Target, a glutaredoxin family protein: MADKNVTVYSTQTCPYCKMVKEFLKENGVAFKEVDVAADPKEAEALVARTGQMGVPQIDIDGDVVVGFDKDKLKKKLGL

Starting nanobody (both chains are numbered sequentially, without an antibody numbering scheme): EVQLVESGGGLVQAGGSLRLSCVASGISVDDMAVAWYRQPPGNERDWVATIDGDTINYADSVKGRFTVSRDNAKNTLYLQMNSLEPEDTATYYCWDINNMIWGQGTLVTVSS

Backbone model:
Amino acid sequence: MADKNVTVYSTQTCPYCKMVKEFLKENGVAFKEVDVAADPKEAEALVARTGQMGVPQIDIDGDVVVGFDKDKLKKKLGL
Amino acid sequence: EVQLVESGGGLVQAGGSLRLSCVASGISVDDMAVAWYRQPPGNERDWVATIDGDTINYADSVKGRFTVSRDNAKNTLYLQMNSLEPEDTATYYCWDINNMIWGQGTLVTVSS
């Protein structure tokens, strides 16, 4: 429905991850967070899918945006 | 500008030890979230360890054998690898998770 399954992969010290989360909050997008430094099993699964080892990565219903790419996020979220 | 340079790779006998270095510039190692990854020849990249602030995590395959540390005076992260096995043969990368910056890698070859 309005329920896109959004997961933000982040670390505690990541400034771009903070920017992504602010962007999502400002646009009323609910999301779940995964701390890749604290939960390396989830990080391994993400790397296997995307080939990227950094954060932020934003999984939107199985479609992953790598980095804080505002244009791609808007497009995939219908904003 | 943040840059990372890995070094310390080489040829080592099974059961041996090796210490890899990741020298950072443009950022303090205290402020980094760093992942060590490795890519075995002809295979996918494999997570090894992470360090983010005071939190350190290891993959099960290396736990007890590998140790991550920081040297603030040299602005360097280390990966101490003990009890090496042929399966540890790979190119090892340190990755700045937060800035998506990675080095060129350093090759570790463990002979049986």
């Amino acid at each position: 429905m309005a329920d896109k399954n959004v997961t933000v992969y982040s670390t505690q010290t990541c400034p771009y991850c903070k920017m992504v989360k602010e962007f999502l909050k400002e646009n009323g997008v609910a999301f779940k967070e995964v701390d890749v430094a604290a939960d390396p099993k989830e990080a391994e699964a993400l790397v296997a899918r995307t080939g990227q080892m950094g954060v932020p990565q934003i999984d939107i219903d199985g479609d992953v945006v790598v980095g804080f790419d505002k244009d791609k996020l808007k497009k995939k979220l219908g904003l | 500008e943040v840059q990372l340079v890995e070094s310390g790779g080489g040829l080592v006998q099974a059961g041996g030890s090796l210490r890899l270095s990741c020298v950072a510039s443009g950022i303090s190692v205290d402020d980094m979230a760093v992942a060590w990854y490795r890519q075995p020849p002809g295979n996918e990249r494999d997570w090894v360890a992470t360090i983010d602030g005071d939190t350190i995590n290891y993959a099960d395959s290396v736990k007890g054998r590998f140790t991550v540390s920081r040297d603030n005076a040299k602005n360097t992260l280390y990966l101490q690898m003990n009890s090496l096995e042929p399966e540890d043969t790979a190119t090892y990368y340190c990755w700045d998770i937060n800035n998506m910056i990675w080095g060129q890698g350093t090759l570790v070859t463990v002979s049986s």

All structures here were predicted, and every binding outcome was computed from them rather than measured.

## Round 1: A33F

The A33F variant, changed in the binder's CDR1, was predicted to bind more weakly than the starting design. Neither sequence could be placed reliably on the target, so there were no contacts to explain the difference. The large ring did nothing to settle the complex, and Ala33 stayed.

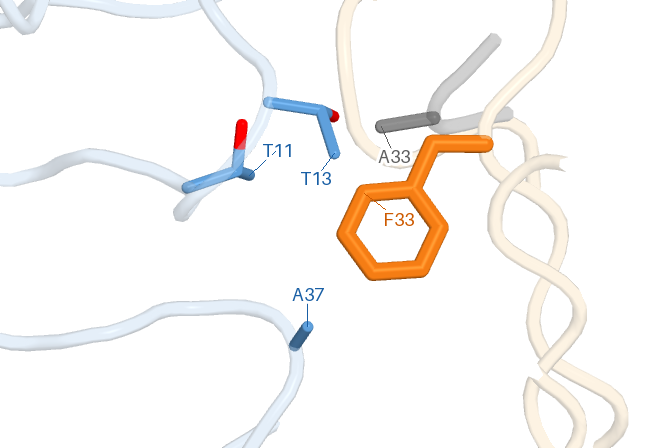
A33F near target Thr11, Thr13 and Ala37, with the old side chain in gray, the new one in orange and target residues in blue. Here and below, any dashes link polar atoms that lie close in one sampled model; the discussion ignores those that don't recur across predictions.

## Round 2: W95F

W95F, in CDR3, was a predicted upgrade to binding. With Trp95 the binder's placement had been uncertain, but with Phe95 a defined complex emerged, in which the ring rested against target Met53 and Gly54. Glycine has no side chain and leaves its backbone open to a flat partner. A phenyl ring may have fitted that spot better than the bulkier indole. Phe95 was carried forward.

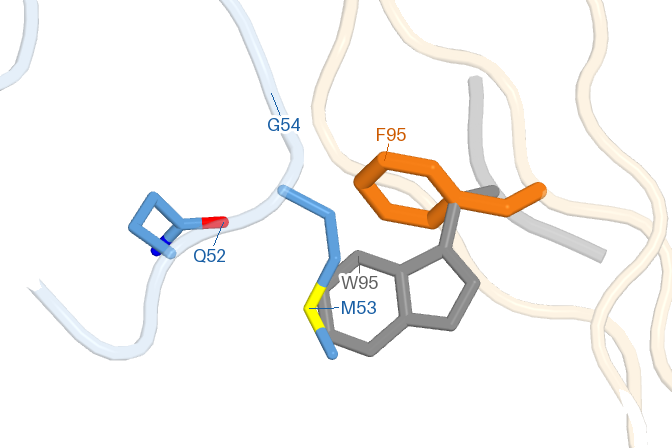
W95F beside target Gln52, Met53 and Gly54.

## Round 3: N98Y

For N98Y, also in CDR3, predicted binding was much lower than for the best design so far. Binder Asn98 had hydrogen-bonded to target Thr11 and Thr13, including the backbone of Thr13, while lying against Cys14. With tyrosine, the complex no longer had a reliable arrangement. A short amide can both donate and accept hydrogen bonds at close range, and a long aromatic side chain probably could not reproduce that geometry. Asn98 was kept.

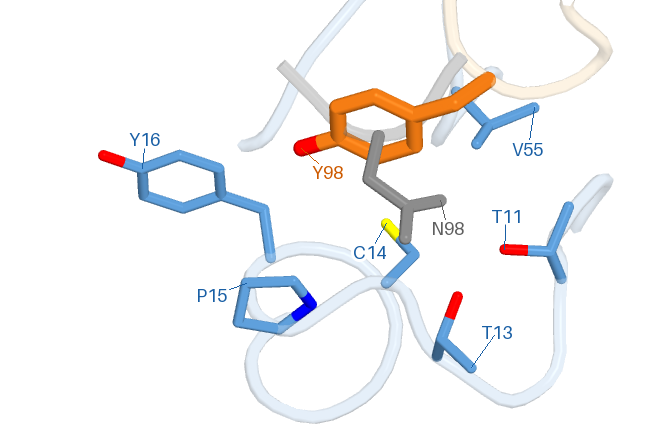
N98Y with target Thr11, Thr13, Cys14, Pro15, Tyr16 and Val55.

## Round 4: D31H

When D31H was modelled, it came out behind the best design so far in predicted binding. Binder Asp31, in CDR1, had only grazed target Thr13, and histidine did the same. The change replaced a negative charge with an imidazole ring at the edge of the interface, but the contacts did not explain the decline. It was dropped.

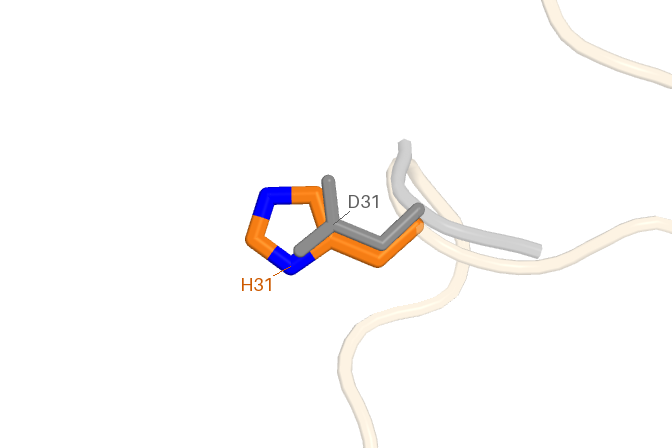
D31H, with no target residue close enough to be drawn.

## Round 5: D52Y

The D52Y variant, changed in CDR2, had far weaker predicted binding than the best design so far. Binder Asp52 had formed hydrogen bonds with target Thr13 and the backbone of Gln12, and had touched Ala37. It also sat near target Asp35, a like charge. Tyrosine removed that potential repulsion, yet the binder could no longer be positioned with confidence. The compact carboxylate's hydrogen bonds apparently outweighed its electrostatic cost, and the ring may also have been too large. Asp52 remained.

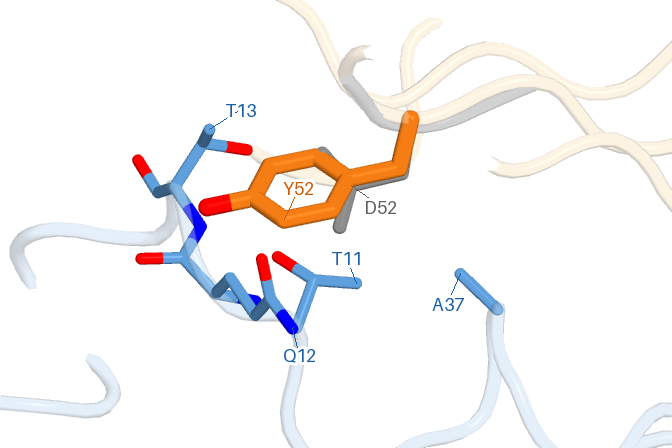
D52Y, laid onto the earlier design's pose, with target Thr11, Gln12, Thr13 and Ala37.

## Round 6: N98S

N98S amounted to a large downgrade in predicted binding. In place of Asn98's hydrogen bonds to target Thr11 and Thr13 and its contact with Cys14, the model gave no dependable binding mode. Serine is small and polar, so bulk alone could not account for the losses at this position. Its hydroxyl probably lacked the reach and bonding pattern of the amide. The change was discarded.

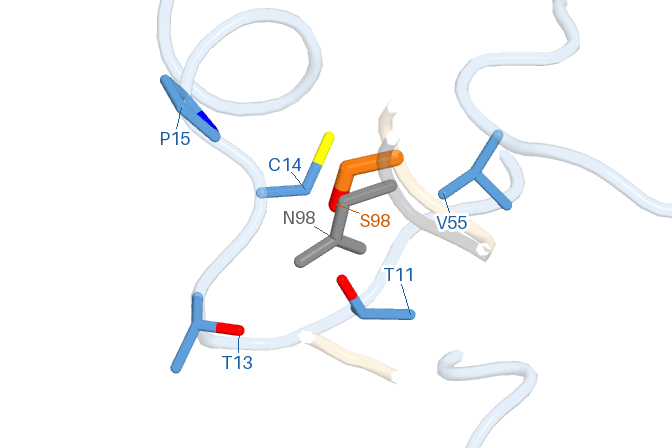
N98S with target Thr11, Thr13, Cys14, Pro15 and Val55.

## Round 7: T55I

For T55I, in CDR2, predicted binding was much higher. Binder Thr55 had only brushed target Ala37 and Ala38, whereas isoleucine nestled against both. Both side chains branch at the beta carbon, but isoleucine is longer and has no hydroxyl, which likely suited the exposed methyl groups of the alanines. The gain came even though binder Asp52 lost its hydrogen bond to the backbone of target Gln12. Ile55 joined Phe95 in the best design so far.

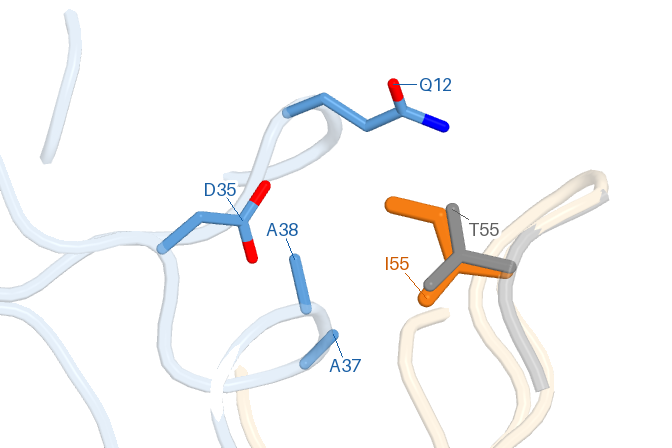
T55I with target Gln12, Asp35, Ala37 and Ala38.

## Round 8: N98M

Once modelled, N98M fell far behind the best design so far in predicted binding. Methionine is flexible but cannot replace the hydrogen bonds that binder Asn98 made to target Thr11 and Thr13. Even with Ile55 present, the variant did not settle into a trustworthy pose. This suggested that the site needed matched polar groups more than nonpolar surface, and Asn98 stayed.

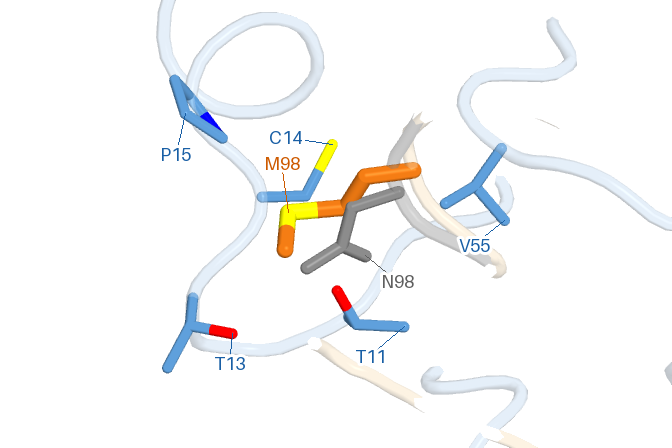
N98M with target Thr11, Thr13, Cys14, Pro15 and Val55.

## Round 9: G53L

The G53L variant, changed in CDR2, was predicted to bind more strongly than the best design so far. Binder Gly53 had made no consistent contact, while leucine lay against target Gln12 and Thr13. Next door, binder Asp52 regained its hydrogen bond to the Gln12 backbone and now also pressed against Thr13. Polar residues have carbon surfaces too, and leucine may have covered these while steadying its own loop. Leu53 was carried forward with Ile55 and Phe95.

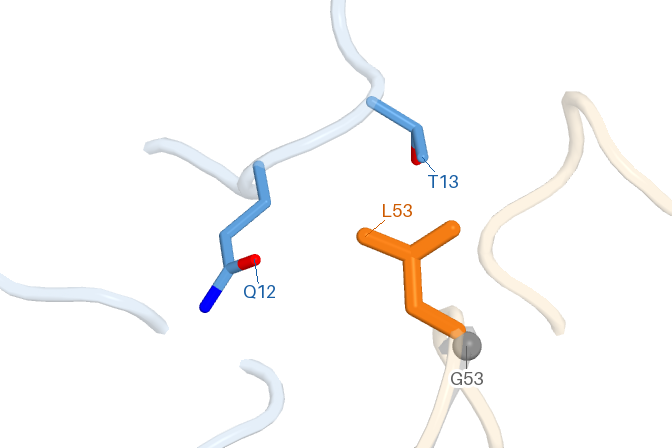
G53L beside target Gln12 and Thr13.

## Round 10: L53S

L53S was a predicted downgrade to binding. Where binder Leu53 had leaned on target Gln12 and Thr13, serine only skimmed Thr13. Binder Asp52 also lost its hydrogen bond to the Gln12 backbone and its close packing with Thr13. This largely undid the previous round, suggesting that leucine's size and nonpolar surface mattered more than simply replacing a flexible glycine. Leu53 was retained.

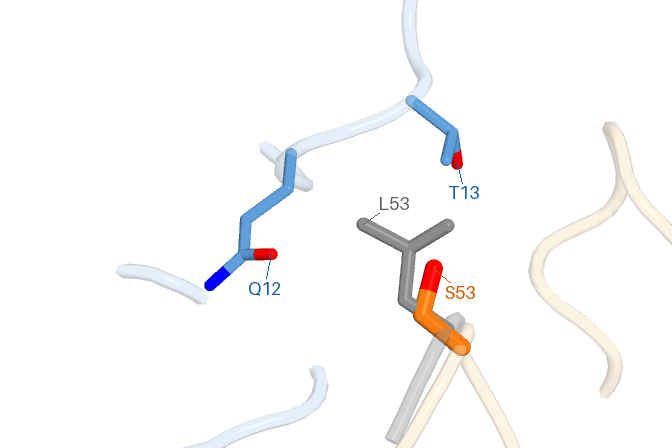
L53S beside target Gln12 and Thr13.

## Round 11: I55A

For I55A, computed binding was far lower. Binder Ile55 had covered target Ala37 and Ala38, but alanine made no lasting contact with the target, and binder Asp52 no longer packed against target Thr13. Being nonpolar was evidently not enough, since a methyl group probably could not span the gap. Ile55 was kept.

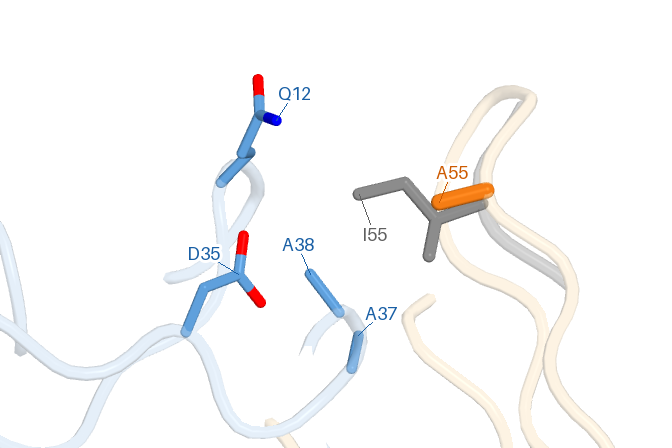
I55A with target Gln12, Asp35, Ala37 and Ala38.

## Round 12: F95M

In the predictions, F95M finished far behind the best design so far. Binder Phe95 had touched both Met53 and Gly54 of the target, and methionine kept only the Met53 contact. Although similarly hydrophobic, a flexible chain lacks the broad, rigid face that seemed to let phenylalanine cover the glycine. Phe95 stayed.

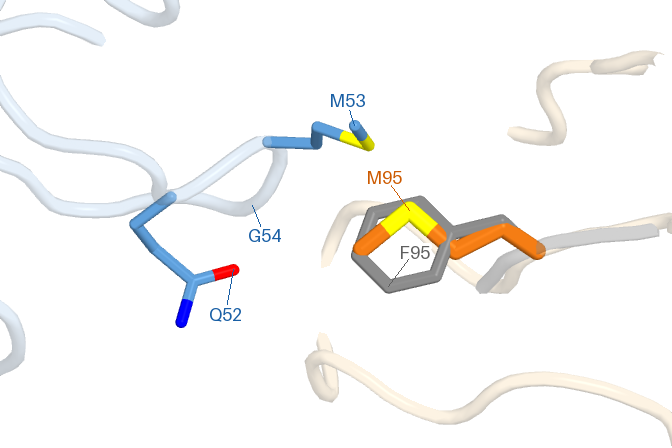
F95M beside target Gln52, Met53 and Gly54.

## Round 13: I55S

The I55S variant was predicted to bind far more weakly than the best design so far. Serine reduced the snug fit of binder Ile55 against target Ala37 and Ala38 to a glancing touch. Threonine, alanine and serine had now all trailed isoleucine, consistent with a patch that rewarded a larger hydrocarbon side chain. The change was not kept.

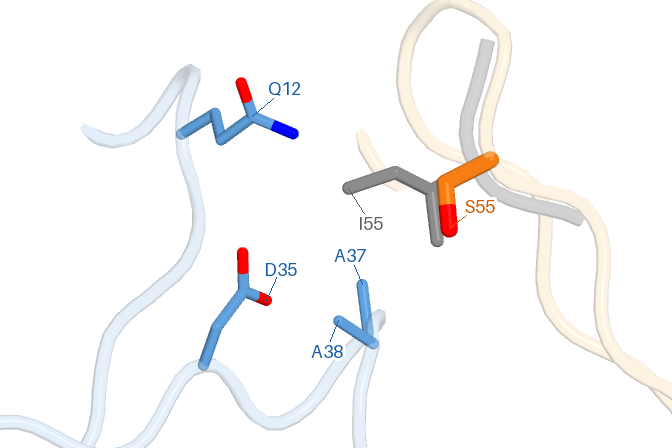
I55S with target Gln12, Asp35, Ala37 and Ala38.

## Round 14: D31K

D31K was a roughly neutral change for predicted binding. Like the aspartate before it, binder Lys31 made only marginal contact with target Thr13. Reversing the charge had little effect, which suggested that this CDR1 position had no important charged partner on the target. With nothing gained, Asp31 remained.

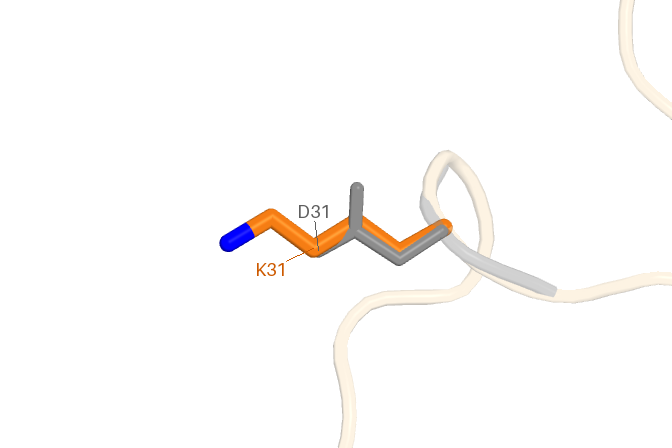
D31K, with no target residue near enough to appear.

## Round 15: F95I

For F95I, predicted binding dropped steeply. Isoleucine preserved the contact that binder Phe95 had made with target Met53 but lost the one with Gly54. Elsewhere, binder Trp47 picked up a contact with target Glu44, while binder Asp52 stopped packing against target Thr13. The new framework contact did not compensate, and a branched side chain appeared to be a poor substitute for a flat ring. Phe95 was retained.

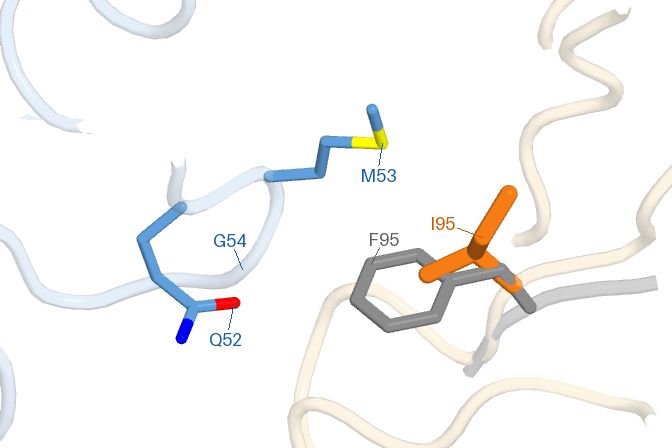
F95I beside target Gln52, Met53 and Gly54.

## Round 16: D31E

When modelled, D31E came out about level with the best design so far in predicted binding. Glutamate kept the negative charge and added length, yet it still only grazed target Thr13, as binder Asp31 had. Together with the lysine result, this pointed to a peripheral position, though the earlier decline with histidine remained unexplained. Asp31 stayed.

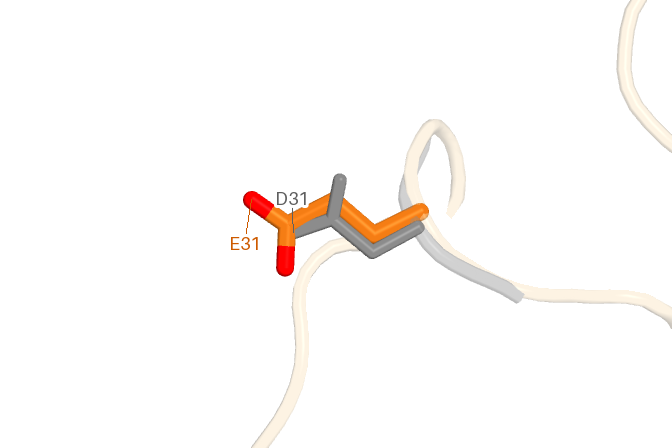
D31E, with no target residue within drawing range.

## Round 17: F95V

The F95V variant had much weaker computed binding than the best design so far. Valine still reached target Met53 but, unlike phenylalanine, missed Gly54. Packing was also lost between binder Asp52 and target Thr13, and between binder Met100 and target Gln52. All the nonaromatic replacements for binder Phe95 had given up Gly54, strengthening the inference that the ring's shape mattered. The change was dropped.

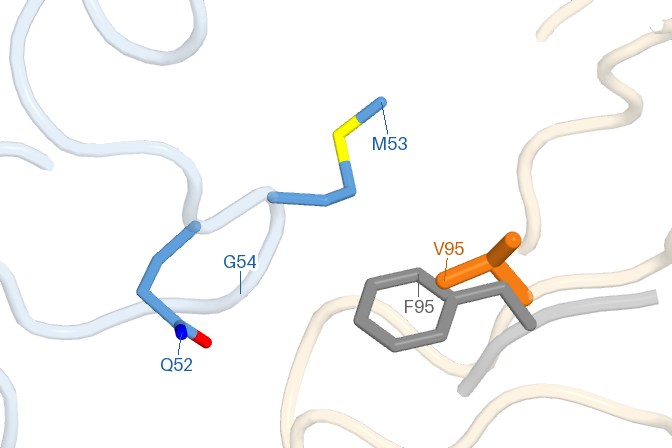
F95V beside target Gln52, Met53 and Gly54.

## Round 18: D52F

D52F was a major downgrade in predicted binding. Binder Asp52 had been hydrogen-bonded to target Thr13 and the Gln12 backbone, and had fitted against Thr13 and Ala37. With phenylalanine, as with tyrosine, no convincing complex was predicted. Relief from the like charge of target Asp35 again seemed a poor trade for lost hydrogen bonds and added bulk. Asp52 was kept.

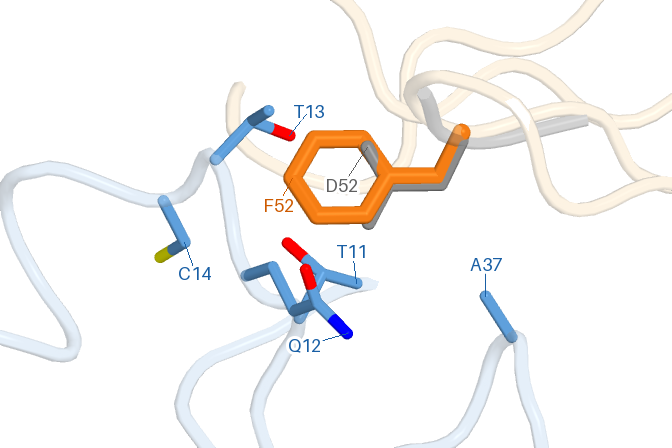
D52F, laid onto the earlier design's pose, with target Thr11, Gln12, Thr13, Cys14 and Ala37.

## Round 19: N98S

For N98S, now tried with Leu53 and Ile55 present, predicted binding was again far lower. This time the complex held a defined pose, and serine still touched target Cys14, but Asn98's hydrogen bonds to target Thr11 and Thr13 were gone. Binder Asp52 also lost its packing against target Thr13, as did binder Met100 against target Gln52. The improved CDR2 may have kept the binder in place without making up for the amide. Asn98 stayed.

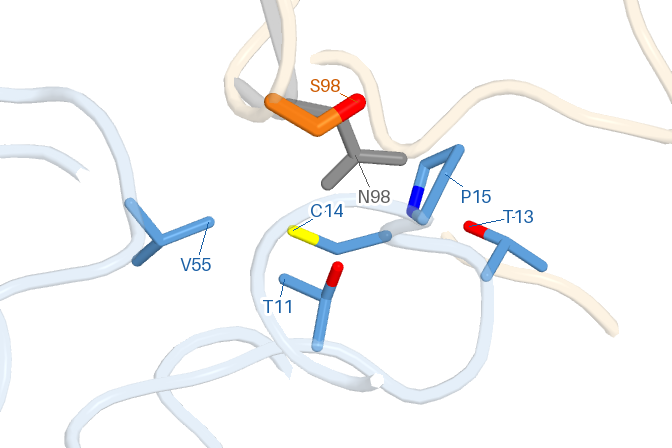
N98S with target Thr11, Thr13, Cys14, Pro15 and Val55.

## The best design and what the target favored

The best design overall combined W95F, T55I and G53L: EVQLVESGGGLVQAGGSLRLSCVASGISVDDMAVAWYRQPPGNERDWVATIDLDIINYADSVKGRFTVSRDNAKNTLYLQMNSLEPEDTATYYCFDINNMIWGQGTLVTVSS

Its predicted binding was far better than that of the starting design, and its interface was modelled with confidence.

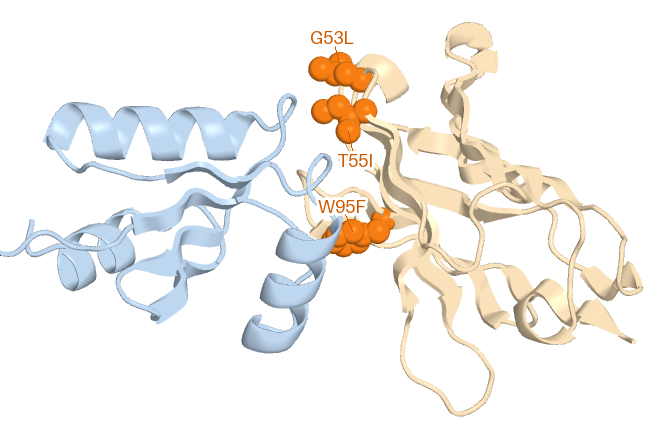
The whole final complex, with the target in pale blue, the binder in pale orange and side chains that differ from the start as orange spheres.

The predictions favored compact polar side chains facing the target loop from Thr11 to Cys14. Binder Asp52 and Asn98 supplied hydrogen bonds there, and every replacement tried was predicted to be very costly. Around them, the models preferred nonpolar side chains of the right shape: leucine at binder position 53 against target Gln12 and Thr13, isoleucine at 55 against target Ala37 and Ala38, and phenylalanine at 95 over target Met53 and Gly54.

Other contacts completed the modelled interface but were never varied. In CDR3, binder Ile97 formed a backbone-to-backbone hydrogen bond with target Val55, and binder Met100 lay against target Gln52, Gly54, Val55 and Val66. In CDR2, Thr50 touched target Ala37 and Asn57 hydrogen-bonded to its backbone. From the framework, Tyr37 and Trp102 met target Met53, and Trp47 met target Pro40.

The predictions argued against aromatic rings at binder position 52, giving up the amide at 98, small side chains at 53 or 55, and tryptophan or nonaromatic replacements at 95. In CDR1, they preferred alanine to phenylalanine at 33, which touched target Thr11 in the final model, though that comparison was made before the pose was reliable. At 31 they tolerated either charge but disfavored histidine.